Interviewer: The target is a bacterial DUF4387 domain-containing protein.

Target sequence: MATIYQTAKYIRSKSAGPFWFTIDIFCDGPERFAEFKNSKNIRAETFARIYGAEPDQVKLFFVPDINVIKISIPRKNPQGYRYEKDMHGGQQYTLILDVEL

Starting nanobody, numbered sequentially along the chain: QVQLQESGGGLVQAGGSLRLSCAASGNLRRFYLTGWYRQAPGKERELVASISLNGRTDYADSVKGRFTISRDNAKNTVYLQMNSLKPEDTAVYYCAATELRREGDSKVVGREPDYWGQGTQVTVSS

Structure prediction before any mutation:
């Protein structure tokens, strides 16, 4: 089974205020995008489990016009908390890279 | 800026073993994916084995059960143990790595390797 990393063109994450971060999965064309859209594992429950959130707290958007999947995830600790910044901020999106579609 | 240095290649009889090493000039944790590619004369470069930051390994079908990739983060080194070598394993073996990049306040990773070693020759005689 292909992984998110193997299927995406590239992946970007960034903070969205102090309580959220986003992950953008950029696809190389509509065919690659459709692989994400049709996958049984690309759903809010999957990412909620990975990050220890409730499924209704995770926002998952399929944006076909630009072939992007956007994932909005609540932080366990607000941005700027010392341990979160040192331990979690640099690797948060890497937790999804090995997810199989 | 990042340097990958392969070692351990050489000439070996069919059925023999070799262990390749790839020393990185920086911290291996800056890479999502590190691994080994090979290129035989007249053929395209192909992935042999890779190991992710999270420990997931992937192997080409032709080497499954014979080759093992491993990583030692303390030594910033990735290894390829090659057992039961066959003449068709003859190739130049390249270490490669895909960087976890920071671009502004974002973290970015692409699908293709960002860094390549110079290669080490493995020759398996029949």
């Amino acid at each position: 089974m292909a992984t998110i990393y193997q299927t995406a063109k590239y992946i970007r994450s960034k903070s969205a205020g102090p309580f959220w971060f986003t992950i953008d999965i950029f696809c190389d064309g509509p065919e690659r995008f459709a692989e994400f859209k049709n996958s049984k594992n690309i759903r809010a429950e999957t990412f909620a489990r990975i990050y220890g959130a409730e499924p209704d707290q995770v926002k998952l958007f399929f944006v076909p016009d630009i072939n992007v999947i956007k994932i909005s995830i609540p932080r366990k600790n607000p941005q700027g908390y010392r341990y979160e910044k040192d331990m979690h901020g640099g690797q948060q999106y890497t937790l999804i890279l090995d997810v199989e579609l | 800026q990042v340097q990958l240095q392969e070692s351990g290649g050489g000439l070996v009889q069919a059925g023999g073993s070799l262990r390749l090493s790839c020393a990185a000039s920086g911290n291996l944790r800056r890479f999502y994916l590190t691994g080994w590619y090979r290129q035989a004369p007249g053929k395209e470069r192909e992935l042999v084995a890779s190991i992710s930051l999270n420990g997931r390994t992937d192997y080409a079908d032709s080497v499954k059960g014979r080759f093992t990739i491993s990583r030692d983060n303390a030594k910033n080194t990735v290894y390829l143990q090659m057992n039961s070598l066959k003449p068709e394993d003859t190739a130049v073996y390249y270490c490669a790595a895909t960087e976890l990049r920071r671009e502004g306040d974002s973290k970015v990773v692409g699908r293709e390797p960002d860094y390549w070693g110079q290669g080490t020759q493995v020759t398996v005689s029949s």

All structures and changes in binding here are predictions, not measurements.

The first candidate is D58→T in the nanobody's CDR2. What happens?

Designer: Computed binding goes down, so the starting sequence remains the working design. The aspartate only grazes target Q6, and the threonine variant has no reliable pose. So faint a contact hardly explains the loss.

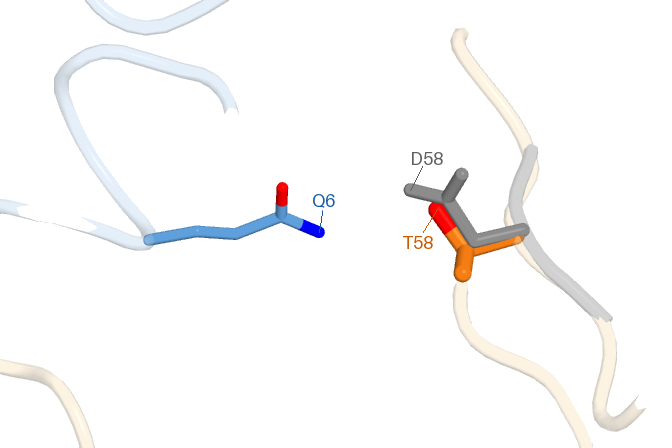
D58→T near target Q6, with the old side chain gray, the new one orange and target residues blue. Each close-up shows one of several predicted models, with close polar atoms joined by dashes; the text goes by what most predictions agree on, which may be fewer bonds.

Interviewer: What about S52→H in CDR2 together with K107→D in CDR3?

Designer: The pair is predicted to destabilize the complex greatly. S52 hydrogen-bonds to target D98, while K107 pairs its backbone with target S13 and rests against G90 and Y93. The variant cannot be placed with confidence, and either substitution could be responsible.

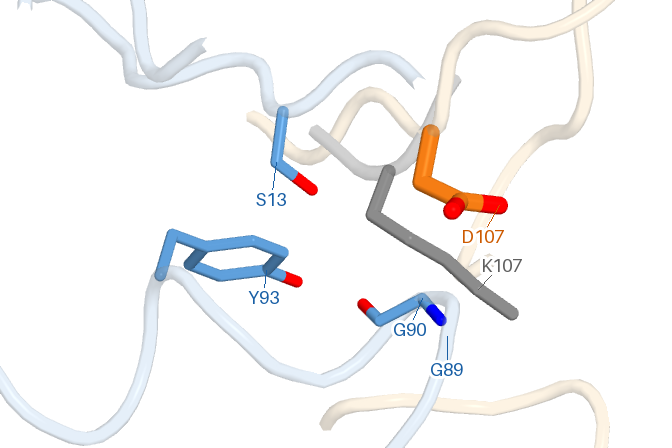
K107→D beside target S13, G89, G90 and Y93.

Interviewer: And S52→H alone?

Designer: It is computed to be very unfavorable, again without a dependable pose. Histidine probably cannot fit where the small serine hydroxyl meets target D98. This substitution suffices for a large loss, which leaves the effect of K107→D unknown.

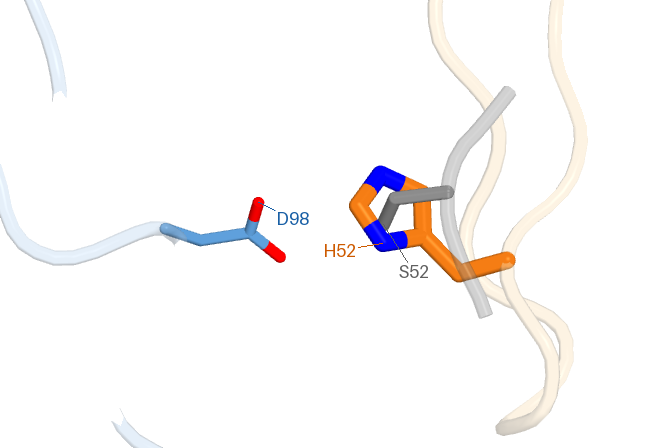
S52→H next to target D98.

Interviewer: How does K107→Y fare?

Designer: Computed binding goes up sharply, and this becomes the working design. Tyrosine keeps the backbone bond to target S13 and the packing against G90 and Y93, although binder N54 loses its hydrogen bond to target D98. Since position 107 keeps the same partners, I infer that this patch prefers a bulky, largely nonpolar side chain to a charged one.

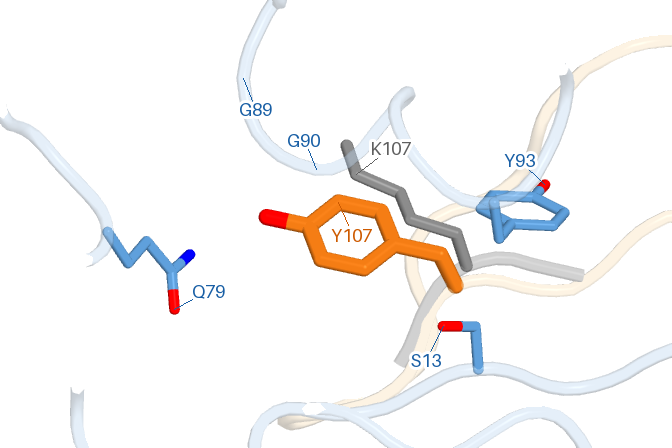
K107→Y among target S13, Q79, G89, G90 and Y93.

Interviewer: Suppose CDR3 takes both L100→I and R102→E.

Designer: Together they are predicted to destabilize the complex, and neither is kept. Isoleucine retains leucine's contacts with target Q91 and T94 and adds G90, while binder V109 loses its packing against target I11. Position 102 has no lasting contact with either residue. The charge reversal might matter, but I cannot separate the two effects.

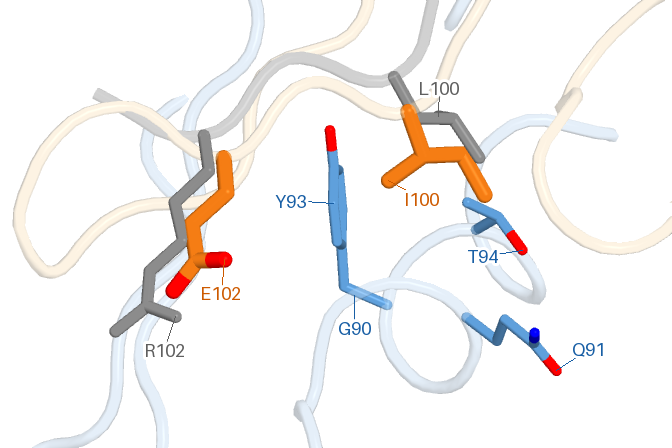
L100→I and R102→E, with target G90, Q91, Y93 and T94.

Interviewer: What does V108→D do, also in CDR3?

Designer: Computed binding goes down steeply. Valine lies against target R12, so a salt bridge might seem within reach, yet aspartate only brushes target K9 and Y10. The pose shifts, and binder Y107 trades its backbone partner, target S13, for I11. Valine's branched shape, well suited to strands, may help hold this loop in register with the target's strand.

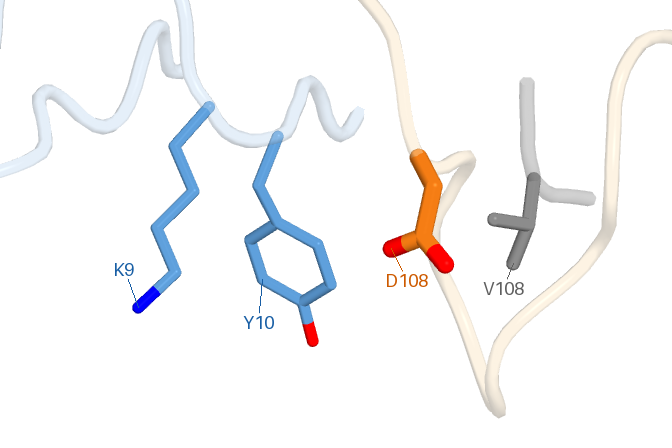
V108→D with target K9 and Y10.

Interviewer: And its neighbor, with V109→I?

Designer: That is computed to be unfavorable. The backbone bond to target I11 and the packing on Y5 survive, but the side chain exchanges contacts with target I11 and Y93 for one with L97. The extra carbon may be awkward to accommodate in this particular arrangement of the loop.

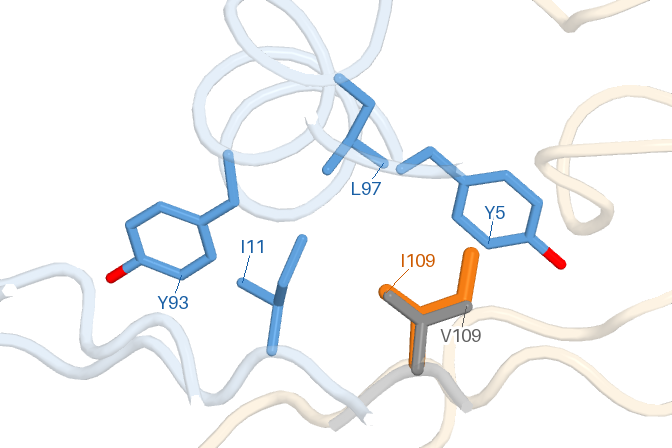
V109→I amid target Y5, I11, Y93 and L97.

Interviewer: What comes of Y32→D in CDR1 with G110→L in CDR3?

Designer: They are predicted to destabilize the complex severely, and no trustworthy pose emerges. Y32 covers target Y5 and L97 and hydrogen-bonds to D98, while the G110 backbone bonds to target Y5. Aspartate would remove the ring and bring like charges together, and leucine could crowd the backbone's close approach. Either might account for the result.

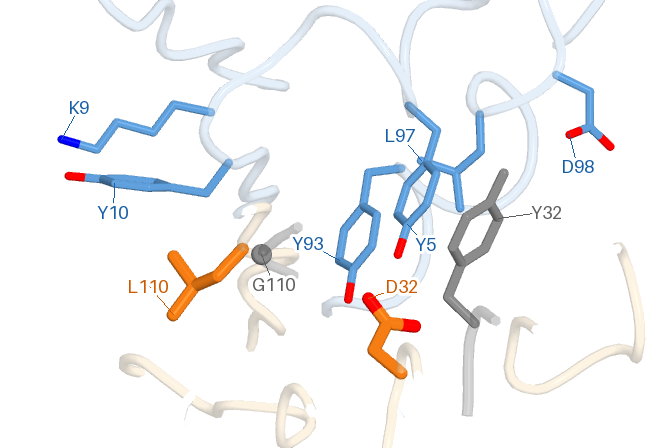
Y32→D and G110→L, with target Y5, K9, Y10, Y93, L97 and D98.

Interviewer: How about V108→A?

Designer: Computed binding goes down. Alanine still touches target R12, adds Y10 and makes a backbone hydrogen bond to Y93, while binder V109 slips from target I11 toward L97. Those added contacts do not translate into a gain. As with aspartate, giving up valine's branched shape may be the cost.

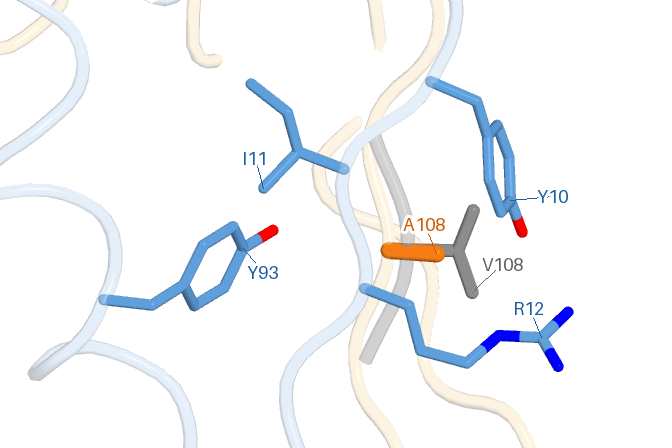
V108→A near target Y10, I11, R12 and Y93.

Interviewer: What if CDR1 gets Y32→P and L33→Y?

Designer: The combination is computed to be unfavorable. Proline keeps only the contact with target L97. The new tyrosine at 33 preserves leucine's packing on target Y5, reaches L97, and hydrogen-bonds to D98 and the L97 backbone. Meanwhile binder N54 loses its bond to the backbone of target T94. Moving the ring one position along apparently does not replace the original arrangement, though neither substitution is isolated.

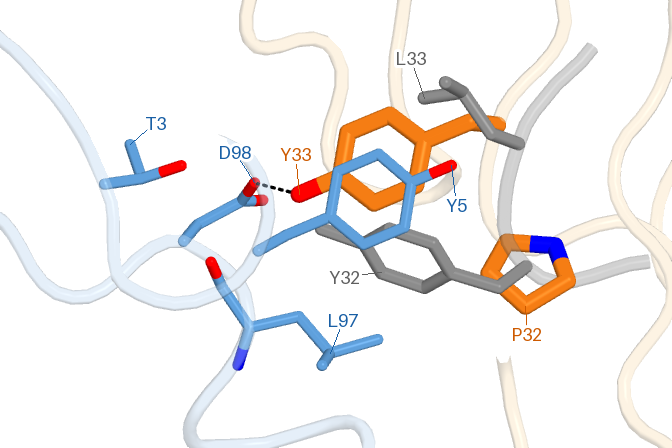
Y32→P and L33→Y facing target T3, Y5, L97 and D98.

Interviewer: And F31→L in CDR1 combined with L100→I?

Designer: This pair is predicted to stabilize the complex, and both join the working design. Position 31 makes no steady target contact before or after. Isoleucine at 100 keeps target T94 and touches Y93 in place of Q91. The backbones of binder Y107 and V109 gain hydrogen bonds to target Y93, and binder N54 regains target D98, although binder R111 loses its backbone bond to target Y5. CDR3 may sit better against the helix, but L100→I also appears in an unfavorable pair, so neither substitution earns the credit alone.

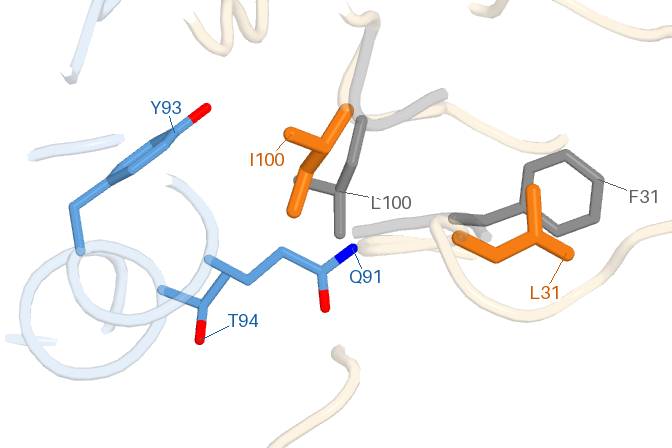
F31→L and L100→I, with target Q91, Y93 and T94.

Interviewer: What is the outcome for Y107→Q with V108→L?

Designer: Computed binding goes down a long way. The pose moves, and position 107 loses its backbone bonds to target S13 and Y93, only skimming I11 and Y93. Leucine leaves target R12 and scarcely reaches Y10 and I11. Polar glutamine and the loss of valine are both plausible causes.

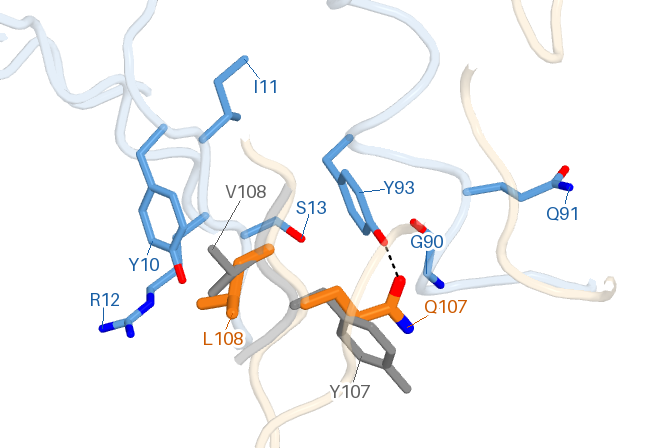
Y107→Q and V108→L, with target Y10, I11, R12, S13, G90, Q91 and Y93.

Interviewer: What does V109→I do on the present working design?

Designer: Computed binding is essentially unchanged, so valine stays. Both residues nestle against target Y5, Y93 and L97 and make backbone bonds to I11 and Y93. This time isoleucine costs no contacts, which suggests that tolerance for it depends on the surrounding loop.

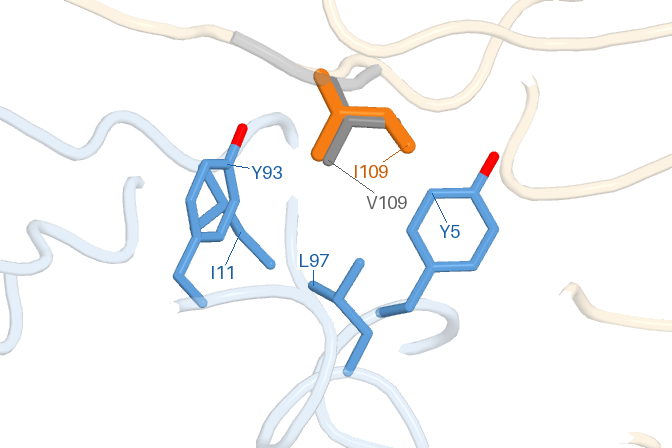
V109→I with target Y5, I11, Y93 and L97.

Interviewer: And T34→V in CDR1?

Designer: It is computed to be strongly unfavorable. Neither residue has a persistent target contact. Elsewhere, binder Y107 loses its backbone bond to target Y93 and binder V109 leaves target L97, while other contacts form. That does not explain so large a drop. The threonine hydroxyl may support the nanobody's own structure.

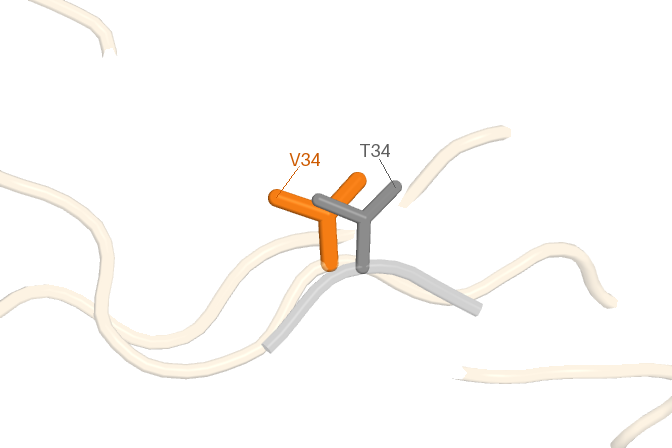
T34→V, with no target residue near enough to be drawn.

Interviewer: How does Y107→L compare?

Designer: Computed binding stays about level, and tyrosine is retained. Leucine keeps the backbone bond to target S13 and the packing on Y93. It touches target H88 instead of G90 and lacks the backbone bond to Y93. Nonpolar bulk seems to matter here more than an aromatic ring.

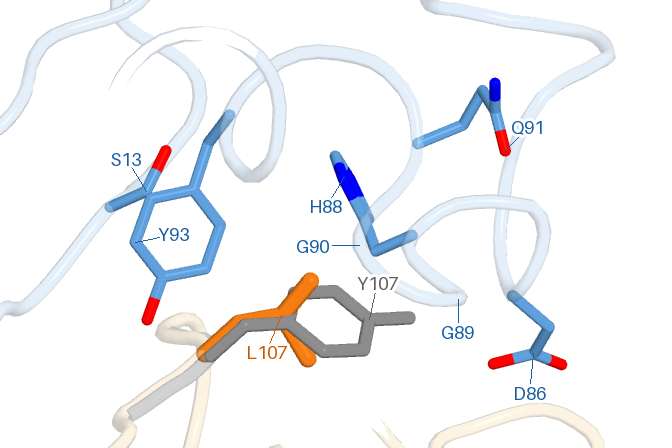
Y107→L among target S13, D86, H88, G89, G90, Q91 and Y93.

Interviewer: What about Y32→H?

Designer: Histidine is predicted to destabilize the complex. It holds none of tyrosine's contacts with target Y5, L97 and D98, and binder N54 also lets go of target D98. The shorter, more polar side chain probably cannot cover the hydrophobic patch and reach the carboxylate as tyrosine does.

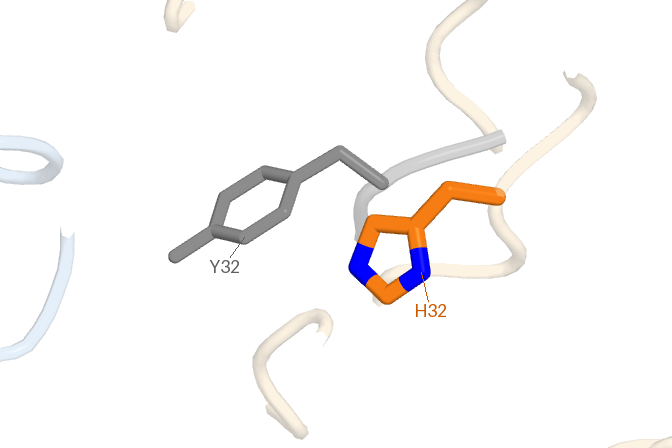
Y32→H, shown without target residues because none lies close enough.

Interviewer: And T98→V in the nanobody's CDR3?

Designer: Computed binding goes up, and the substitution is carried forward. Threonine and valine both make only glancing contact with target Y5, and binder V109 loses its backbone bond to target Y93, so the contacts do not explain the gain. A methyl group may suit these surroundings better than a hydroxyl.

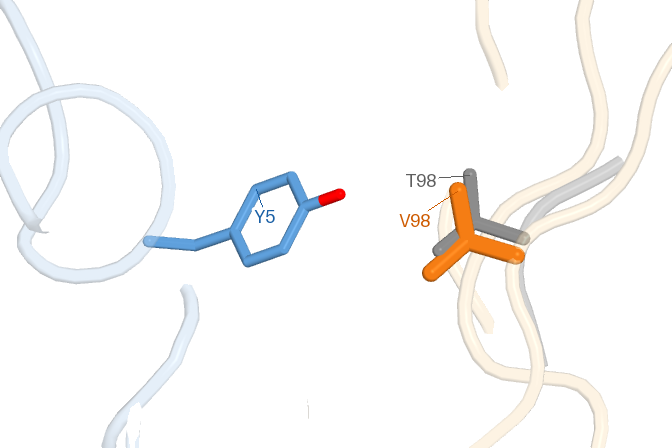
T98→V beside target Y5.

Interviewer: Which design is best overall?

Designer: The one carrying F31→L, T98→V, L100→I and K107→Y. Its predicted binding is far better than the start's, and its interface is modelled with confidence.

Final sequence: QVQLQESGGGLVQAGGSLRLSCAASGNLRRLYLTGWYRQAPGKERELVASISLNGRTDYADSVKGRFTISRDNAKNTVYLQMNSLKPEDTAVYYCAAVEIRREGDSYVVGREPDYWGQGTQVTVSS

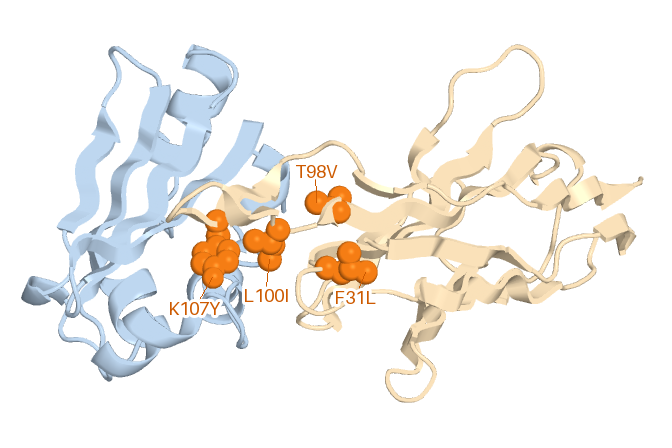
The whole final complex, with the target pale blue, the binder pale orange and the side chains that differ from the start as orange spheres.

Interviewer: So what does this target want from a binder?

Designer: The predictions favor a CDR3 whose backbone pairs with target I11 and S13, through binder positions 109 and 107. They prefer tyrosine or leucine at 107 against target Y93, valine at 108 against target R12, and valine at 109 against target Y5 and L97. Binder G110 stays close to target Y5, and the best design also has leucine at 31, valine at 98 and isoleucine at 100.

Alongside that loop, they favor binder Y32 spanning target Y5, L97 and D98, and a small hydrogen-bonding side chain at 52. Binder N54 also bonds to target D98, and binder R56 forms a salt bridge with target E100, though neither is varied here.

They argue against histidine at 32 or 52, aspartate or alanine at 108, and threonine at 58. They also disfavor valine in place of binder T34, even though that position has no steady contact with the target.